Side-chain swaps in an antibody Fv directed at a VRR-NUC domain

The starting design is an antibody Fv modelled against a VRR-NUC domain-containing protein from Bacilli, where it sits mainly on the C-terminal helix and tail. All structures and binding effects described here are computed, and none is measured in the laboratory.

Target: MAGPEKKIEDKIKKYLDSLGAYYLKVHGSMYQPSGTPDILACVNGRFIGIEVKRPDGKGRESALQKSKIKKIRSAGGVAFFAKSVEEVSAMLKHENVI

Starting design: VH: QVQLVQSGAEVKKPGASVKVSCKASGYTFTSSNIHWVRQAPGQGLEWMGYINPRSGNTKYAQNFQDRVTMTRDTSISTAYMELSRLRSDDTAVYYCARRGLKEEDYRIEYYWGQGTTVTVSS VL: DIVMSQSPSSLSASVGDRVTITCKSSQSLYLSQYEKNALAWYQQKPGKSPKLLIYWASTRASGVPDRFSGSGSGTDFTLTISSLQPEDFATYYCQQYYAYYTFGQGTKLEIK

Backbone model:
Amino acid sequence: MAGPEKKIEDKIKKYLDSLGAYYLKVHGSMYQPSGTPDILACVNGRFIGIEVKRPDGKGRESALQKSKIKKIRSAGGVAFFAKSVEEVSAMLKHENVI
Amino acid sequence: QVQLVQSGAEVKKPGASVKVSCKASGYTFTSSNIHWVRQAPGQGLEWMGYINPRSGNTKYAQNFQDRVTMTRDTSISTAYMELSRLRSDDTAVYYCARRGLKEEDYRIEYYWGQGTTVTVSS
Amino acid sequence: DIVMSQSPSSLSASVGDRVTITCKSSQSLYLSQYEKNALAWYQQKPGKSPKLLIYWASTRASGVPDRFSGSGSGTDFTLTISSLQPEDFATYYCQQYYAYYTFGQGTKLEIK
Repeated sequence: MAGPEKKIEDKIKKYLDSLGAYYLKVHGSMYQPSGTPDILACVNGRFIGIEVKRPDGKGRESALQKSKIKKIRSAGGVAFFAKSVEEVSAMLKHENVI
Repeated sequence: QVQLVQSGAEVKKPGASVKVSCKASGYTFTSSNIHWVRQAPGQGLEWMGYINPRSGNTKYAQNFQDRVTMTRDTSISTAYMELSRLRSDDTAVYYCARRGLKEEDYRIEYYWGQGTTVTVSS
Repeated sequence: DIVMSQSPSSLSASVGDRVTITCKSSQSLYLSQYEKNALAWYQQKPGKSPKLLIYWASTRASGVPDRFSGSGSGTDFTLTISSLQPEDFATYYCQQYYAYYTFGQGTKLEIK
């Protein structure tokens, strides 16, 4: 049985599929910059970074994750933490991606 | 300083189309979405949709979906809103508006065009 | 779509009065990513474009007098004018920007 974060991640991937997004799951690796968001996506020509958080709030936001989100936003992309599909959808609508 | 300057007033007959322009200056045109909002005489503000000037992507409000087209020309920093199959109840002032966000403190800046009066009468 | 309901539709008041206008949304406007409510208040005078007064529910826009304040969270929001001035005759709109835009129907404030 998948953990809480993995279950939410899978729902988010399904939602991104319903939007026609291209996305990839970023798996931790020593060859990647620290703090890279869990999911990188292209939605309607926008670069999207999503850091998946546990719905119960037990996950921690690292300073490196926050820094990467800020860098993506400064470059004109959209990036955020999300603990549900509802939060992803709200943020995409709020940022006028969809 | 940021300015949104719209095209002049228009008088149209029912069944015609109108295309309103909104020329932006004082900021990087492709950095913010342009929203279109209308206001019928004595009525409130009604959101029509937006365009992303960088990509050209649009989102239209449900009740305009089949009649509105929003476009832009990045070479002259201008957004356009075209409304087709006009009816007398499309008589309104049409505004373009820009929302800017400062990432440092999430400060929001809104800028509105001066409005374009469109009158639809037989 | 998010429906915004304003109350009252119109209001008559005297200079110096404290005026309160309320706005209710059909769903929460709280964005946890920003820790803020995506709610704005506008003032519109006849023949003019709307002017932003308040954003993020309670933040006063630049150049807006201190007598204007916003409060509330979630679905319930309030605009308060602490001491009404003659230049405050206008129509006031709330607006959500949580998902796209929706405006309240407006509150026309008339000075007695």

Binder residues are marked HC (heavy chain) or LC (light chain) and numbered sequentially along each chain; unmarked residues belong to the target. The first and third LC binding loops lie against Phe80, Phe81 and the helix from Glu87 to Glu95, with LC Tyr100 reaching the terminal Ile98. HC Asn33 and HC Tyr50 meet the tail at Asn96, while the third HC loop contacts His94 and Arg73. Each step modifies the baseline, the best design so far.

1. The first step combines HC N52E with LC A38T, Y97N and A99Q. HC Asn52 grazes Arg46, LC Ala38 grazes His94, LC Tyr97 rests against His94, and LC Ala99 meets Lys93. Predicted binding is essentially unchanged, and the baseline stays. LC Thr38 gains packing against His94 while LC Asn97 keeps only the backbone hydrogen bond, so gains and losses may cancel.

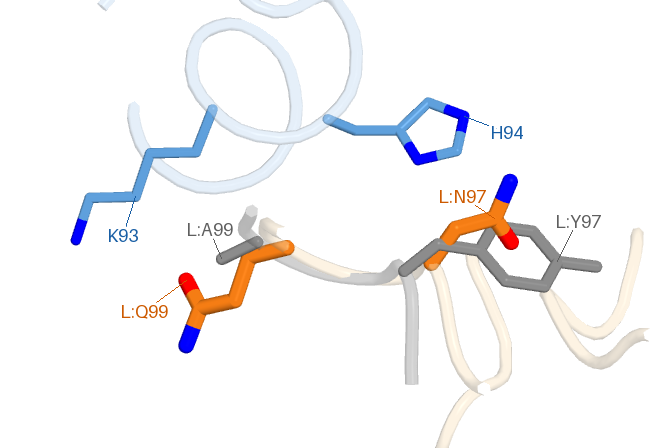
LC Y97N and A99Q beside Lys93 and His94, with old side chains gray, new ones orange and target residues blue. Only one of the repeated predictions is pictured each time, with dashes for its possible hydrogen bonds; the discussion ignores those that don't recur across predictions.

2. LC L31V shortens a leucine that lies against His94. The variant underperforms in silico. Valine contacts Met91 instead, suggesting that leucine's longer reach to the histidine ring is useful.

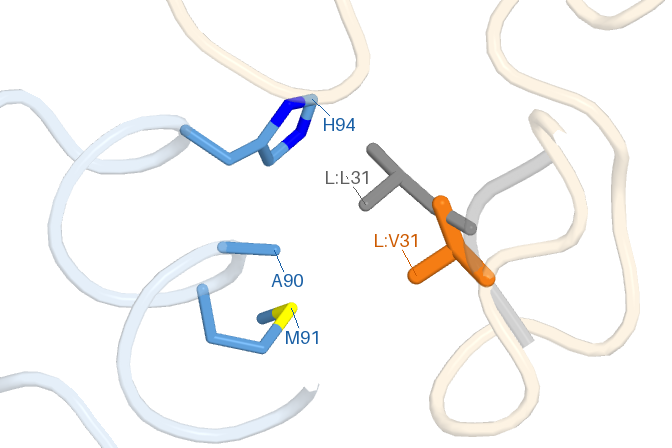
LC L31V with Ala90, Met91 and His94.

3. HC E103L and I108L accompany LC Q33F and A99S. HC Glu103 forms a salt bridge with Arg73, HC Ile108 has no lasting contact, and LC Ala99 meets Lys93. LC Gln33 touches Phe80 and Met91 and hydrogen-bonds to the Phe81 backbone. The variant performs comparably in silico and is not kept. LC Phe33 spreads across Ile69, Arg73, Phe80, Phe81 and Met91, perhaps offsetting the lost salt bridge and hydrogen bond.

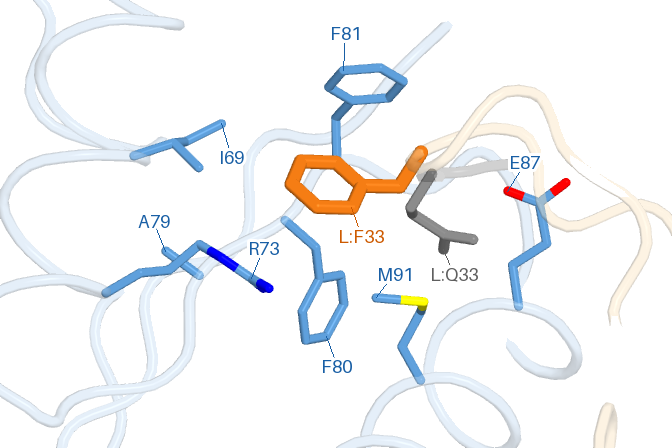
LC Q33F among Ile69, Arg73, Phe80, Phe81 and Met91.

4. LC W56F and Y98N replace a tryptophan that skims His94 and a tyrosine resting on Ala90. Predicted binding is far weaker. No reliable pose emerges; reduced aromatic surface is a plausible cause, but neither swap is isolated.

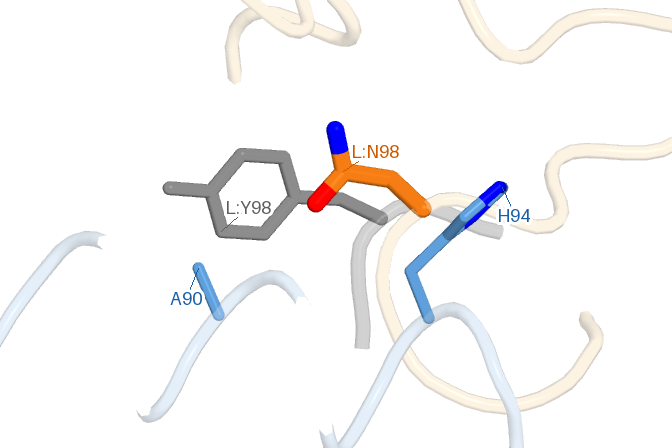
LC Y98N with Ala90 and His94.

5. LC Y34V replaces a tyrosine that covers Met91 and hydrogen-bonds to Glu95. By the model, this variant is less likely to bind. Its placement is uncertain, but valine, short and without a hydroxyl, probably cannot fill both roles.

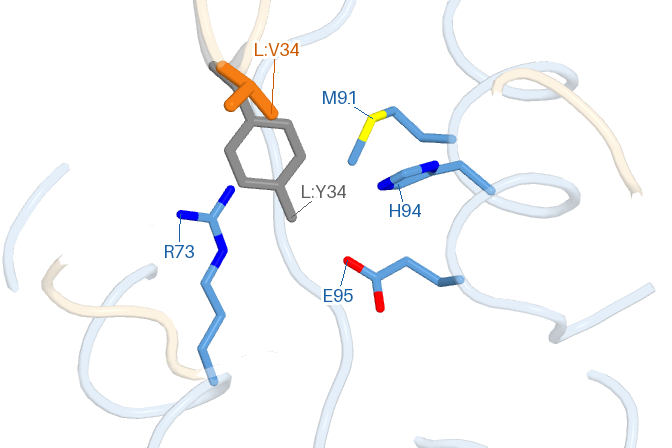
LC Y34V with Arg73, Met91, His94 and Glu95.

6. HC R99N joins LC S32R, Y34F and A99D. The first three original residues hydrogen-bond to His94, Glu87 and Glu95, respectively, and the alanine touches Lys93. The combination is predicted to destabilize the complex greatly. Lost hydrogen bonds may contribute, although there is no dependable structure to inspect.

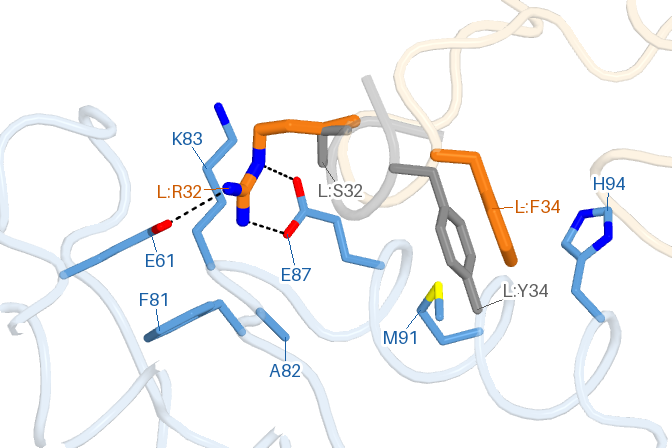
LC Y34F and S32R near Phe81, Glu87, Met91 and His94.

7. HC N57Y and LC T59N alter an asparagine that brushes Asn44 and a threonine without persistent contact. Predicted binding is stronger, and both swaps enter the baseline. HC Tyr57 lies against Asn44 and Ile98, whereas LC Asn59 remains unengaged, so the added ring is the likelier cause.

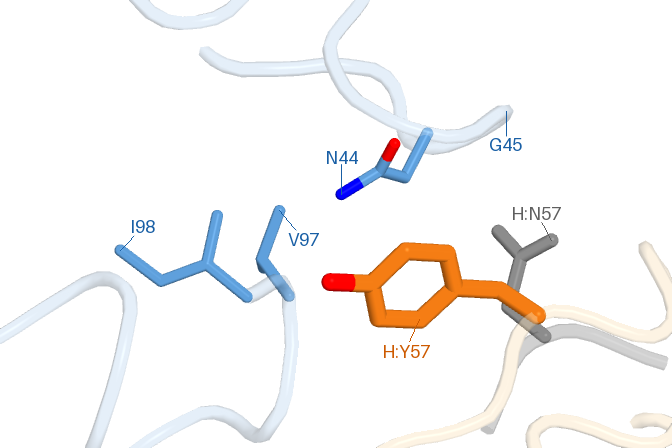
HC N57Y with Asn44, Gly45, Val97 and Ile98.

8. This step pairs HC N52E, near Arg46, with LC Q33W, Y34E and Y100M. LC Gln33 and LC Tyr34 both touch Met91, while LC Tyr100 contacts Lys93 and Ile98. The variant underperforms badly in silico and cannot be placed with confidence. Removing two tyrosines and introducing a carboxylate near Glu95 could both be costly.

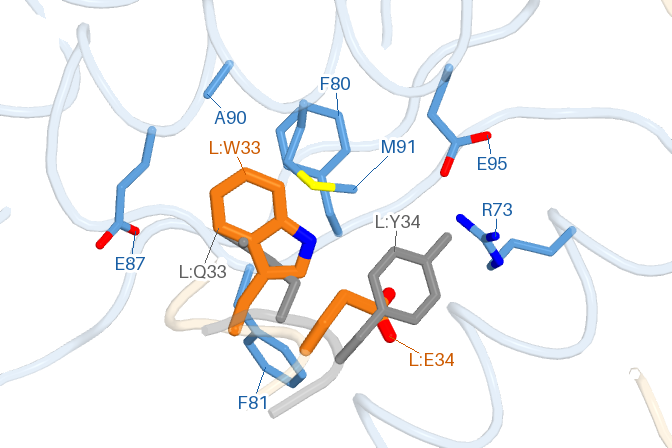
LC Q33W and Y34E laid onto the baseline pose, near Phe80, Phe81, Met91 and Glu95.

9. HC R107T and I108L, both at positions without lasting contact, accompany LC Q33E and Y100R. LC Gln33 bonds to the Phe81 backbone, and LC Tyr100 to that of Ile98. Predicted binding is much weaker. LC Glu33 keeps the glutamine's contacts and adds a salt bridge to Arg73, but LC Arg100 merely grazes Asn96. Losing the tyrosine's hold on Lys93 and Ile98 is a likely explanation.

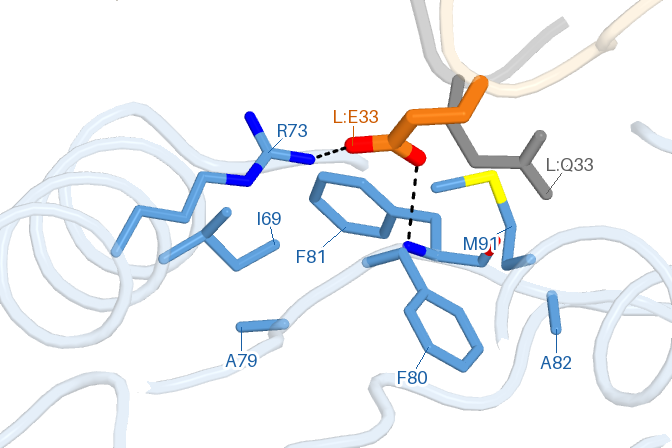
LC Q33E with Arg73, Phe80, Phe81 and Met91.

10. HC H35N, Y50E and Y57N are combined with LC A99P. HC His35 and HC Tyr50 hydrogen-bond to Asn96, HC Tyr57 covers Asn44 and Ile98, and LC Ala99 meets Lys93. The model finds this variant far less likely to bind and gives no trustworthy pose. The swaps plausibly dismantle the surface that holds the target's tail.

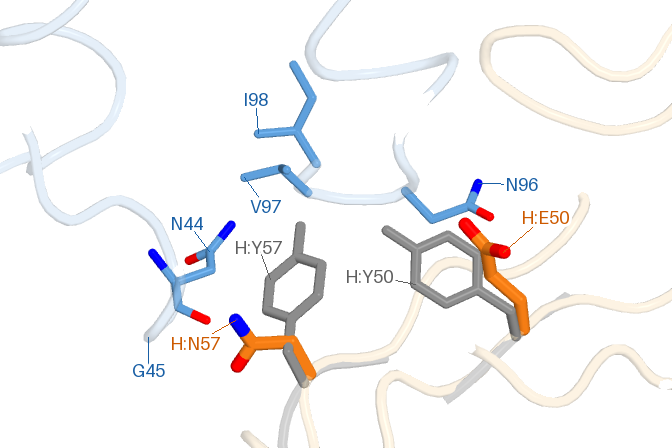
HC Y50E and Y57N laid onto the baseline pose, near Asn44, Asn96 and Ile98.

11. LC A99D alone replaces the methyl group resting against Lys93. The swap is predicted to destabilize the complex severely. Aspartate forms no stable contact despite the lysine's opposite charge; the pose shifts, HC Tyr50 loses Asn96, and HC Tyr57 loses Asn44. The cost of stripping water from a short, charged side chain may be responsible.

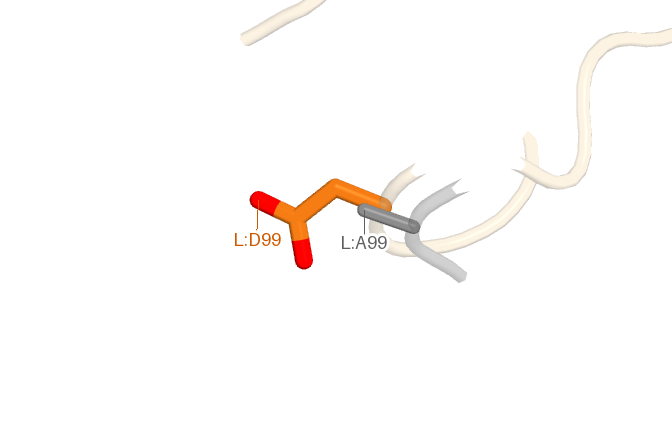
LC A99D, with the old binder laid onto the new pose and no target residue close enough to draw.

12. HC Y57N reverts the tyrosine lying against Asn44 and Ile98. Predicted binding is weaker. Asparagine only brushes Asn44, and because LC Asn59 remains, this result supports the tyrosine as the source of the gain in step 7.

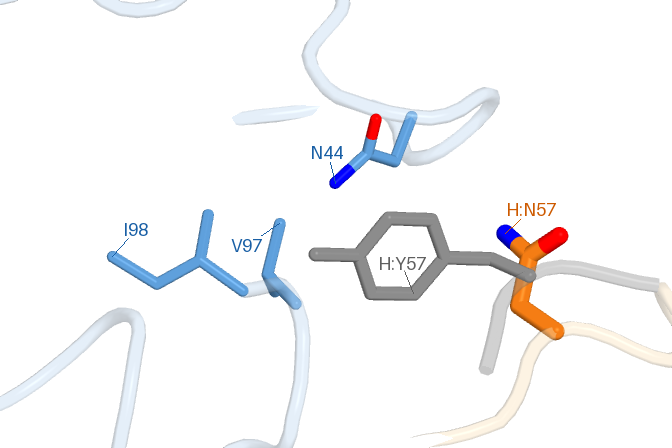
HC Y57N with Asn44, Val97 and Ile98.

13. HC Y57N recurs with HC E103D, altering the contact with Asn44 and Ile98 and the salt bridge to Arg73. The pair underperforms in silico. The ring's packing disappears, and aspartate, presumably too short, makes no lasting contact. The reversion alone could account for the outcome.

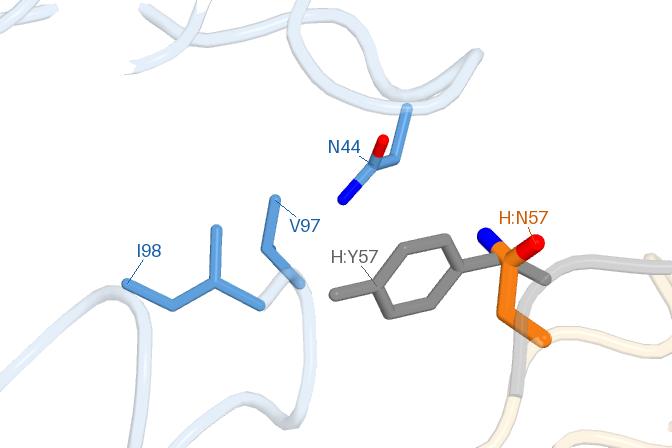
HC Y57N beside Asn44, Val97 and Ile98.

14. LC Q33R replaces the glutamine that touches Phe80 and Met91 and bonds to the Phe81 backbone. By the model, binding is far less likely. No pose is well defined, but a long, positive side chain probably suits this largely hydrophobic patch near Arg73 poorly.

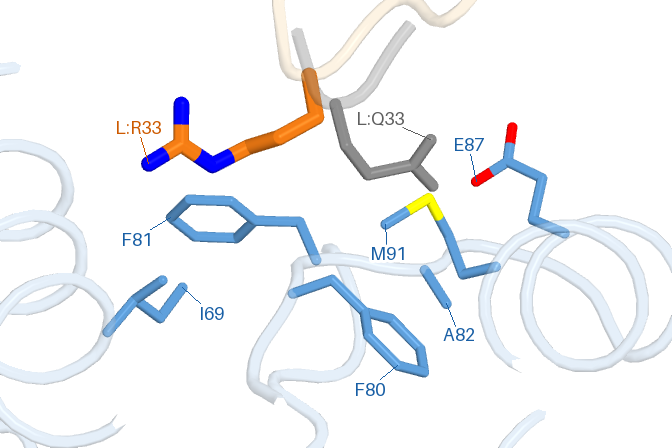
LC Q33R laid onto the baseline pose, near Ile69, Phe80, Phe81 and Met91.

15. HC N33S and Y106D join LC Q33F and A99Q. HC Asn33 skims Glu95 and Asn96, HC Tyr106 has no regular partner, LC Gln33 occupies the Phe80 patch, and LC Ala99 meets Lys93. The variant outperforms the baseline in silico and replaces it. HC Ser33 settles against Asn96, LC Phe33 extends its packing to Ile69, Arg73 and Phe81, and LC Gln99 retains Lys93. Broader hydrophobic contact may help, but both LC swaps also occur in neutral combinations, so no single swap earns the credit.

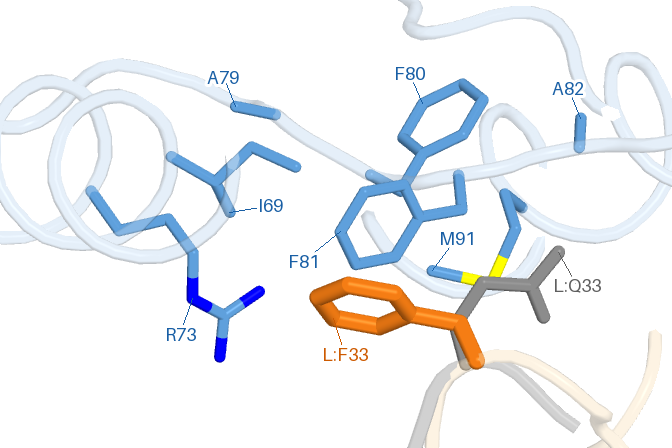
LC Q33F with Ile69, Arg73, Phe80, Phe81 and Met91.

16. HC S33N and R99K change a serine against Asn96 and an arginine bonded to the His94 backbone. Predicted binding is about the same, leaving the baseline in place. HC Asn33 gains a hydrogen bond to Asn96 while HC Lys99 scarcely reaches His94, possibly an even trade.

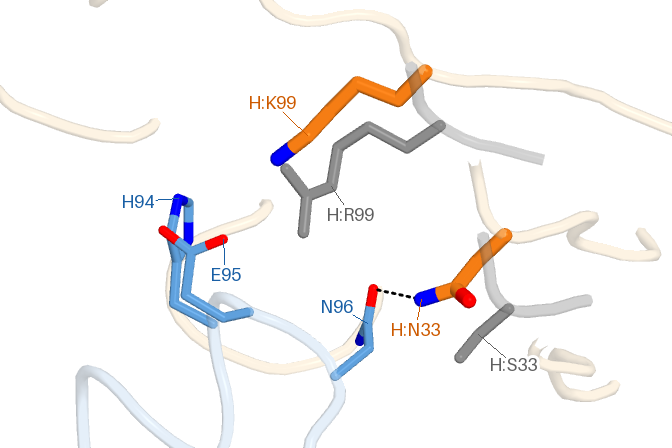
HC S33N and R99K with His94, Glu95 and Asn96.

17. LC Y101I replaces a tyrosine with no persistent target contact. The swap is predicted to stabilize the complex and is kept. Isoleucine makes no such contact either, so the effect appears indirect. HC Ser33 now hydrogen-bonds to Asn96, LC Tyr98 gains a backbone hydrogen bond to His94, and LC Tyr100 regains packing against Ile98, although some packing at Arg73 and His94 is lost.

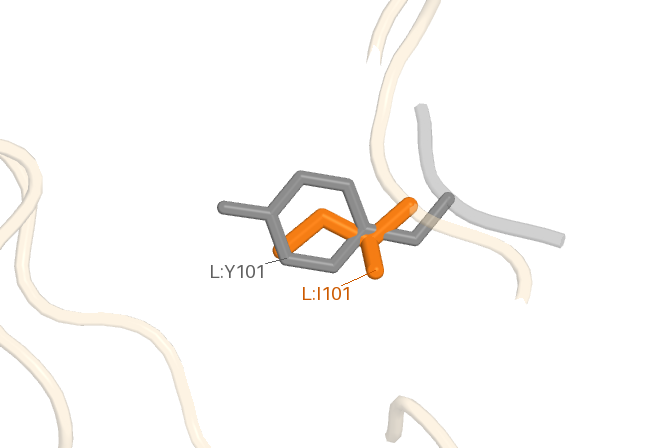
LC Y101I, with no target residue close enough to draw.

The best design is that of step 17, carrying HC N33S, N57Y and Y106D with LC Q33F, T59N, A99Q and Y101I. Its predicted binding is far stronger than that of the start, and its interface is modelled with confidence.

Final design: VH: QVQLVQSGAEVKKPGASVKVSCKASGYTFTSSSIHWVRQAPGQGLEWMGYINPRSGYTKYAQNFQDRVTMTRDTSISTAYMELSRLRSDDTAVYYCARRGLKEEDDRIEYYWGQGTTVTVSS VL: DIVMSQSPSSLSASVGDRVTITCKSSQSLYLSFYEKNALAWYQQKPGKSPKLLIYWASNRASGVPDRFSGSGSGTDFTLTISSLQPEDFATYYCQQYYQYITFGQGTKLEIK

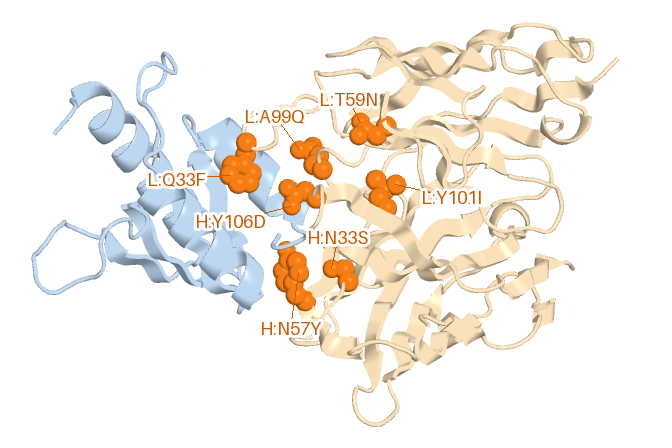
The final complex, with the target pale blue, the binder pale orange and side chains that differ from the start as orange spheres.

The predictions favor a binder that combines aromatic packing with hydrogen bonds along the target's last helix and tail. At the tail, HC Tyr57 covers Asn44 and Ile98, HC Tyr50 and LC Tyr100 bond to the backbone, and the polar HC Ser33 and HC His35 engage Asn96. Along the helix, single swaps favor LC Leu31 at His94 and LC Tyr34 at Met91 and Glu95 over valine. Support for LC Tyr98 at Ala90 and LC Phe33 on the Phe80 patch comes only from combined swaps.

Arg73 pairs with HC Asp106 in the final model, though no step isolates that salt bridge, and isoleucine is preferred to tyrosine at LC position 101, outside the direct interface. The predictions disfavor arginine at LC position 33, aspartate at LC position 99, where neutral side chains such as alanine and glutamine fit, and most swaps that remove a contacting tyrosine.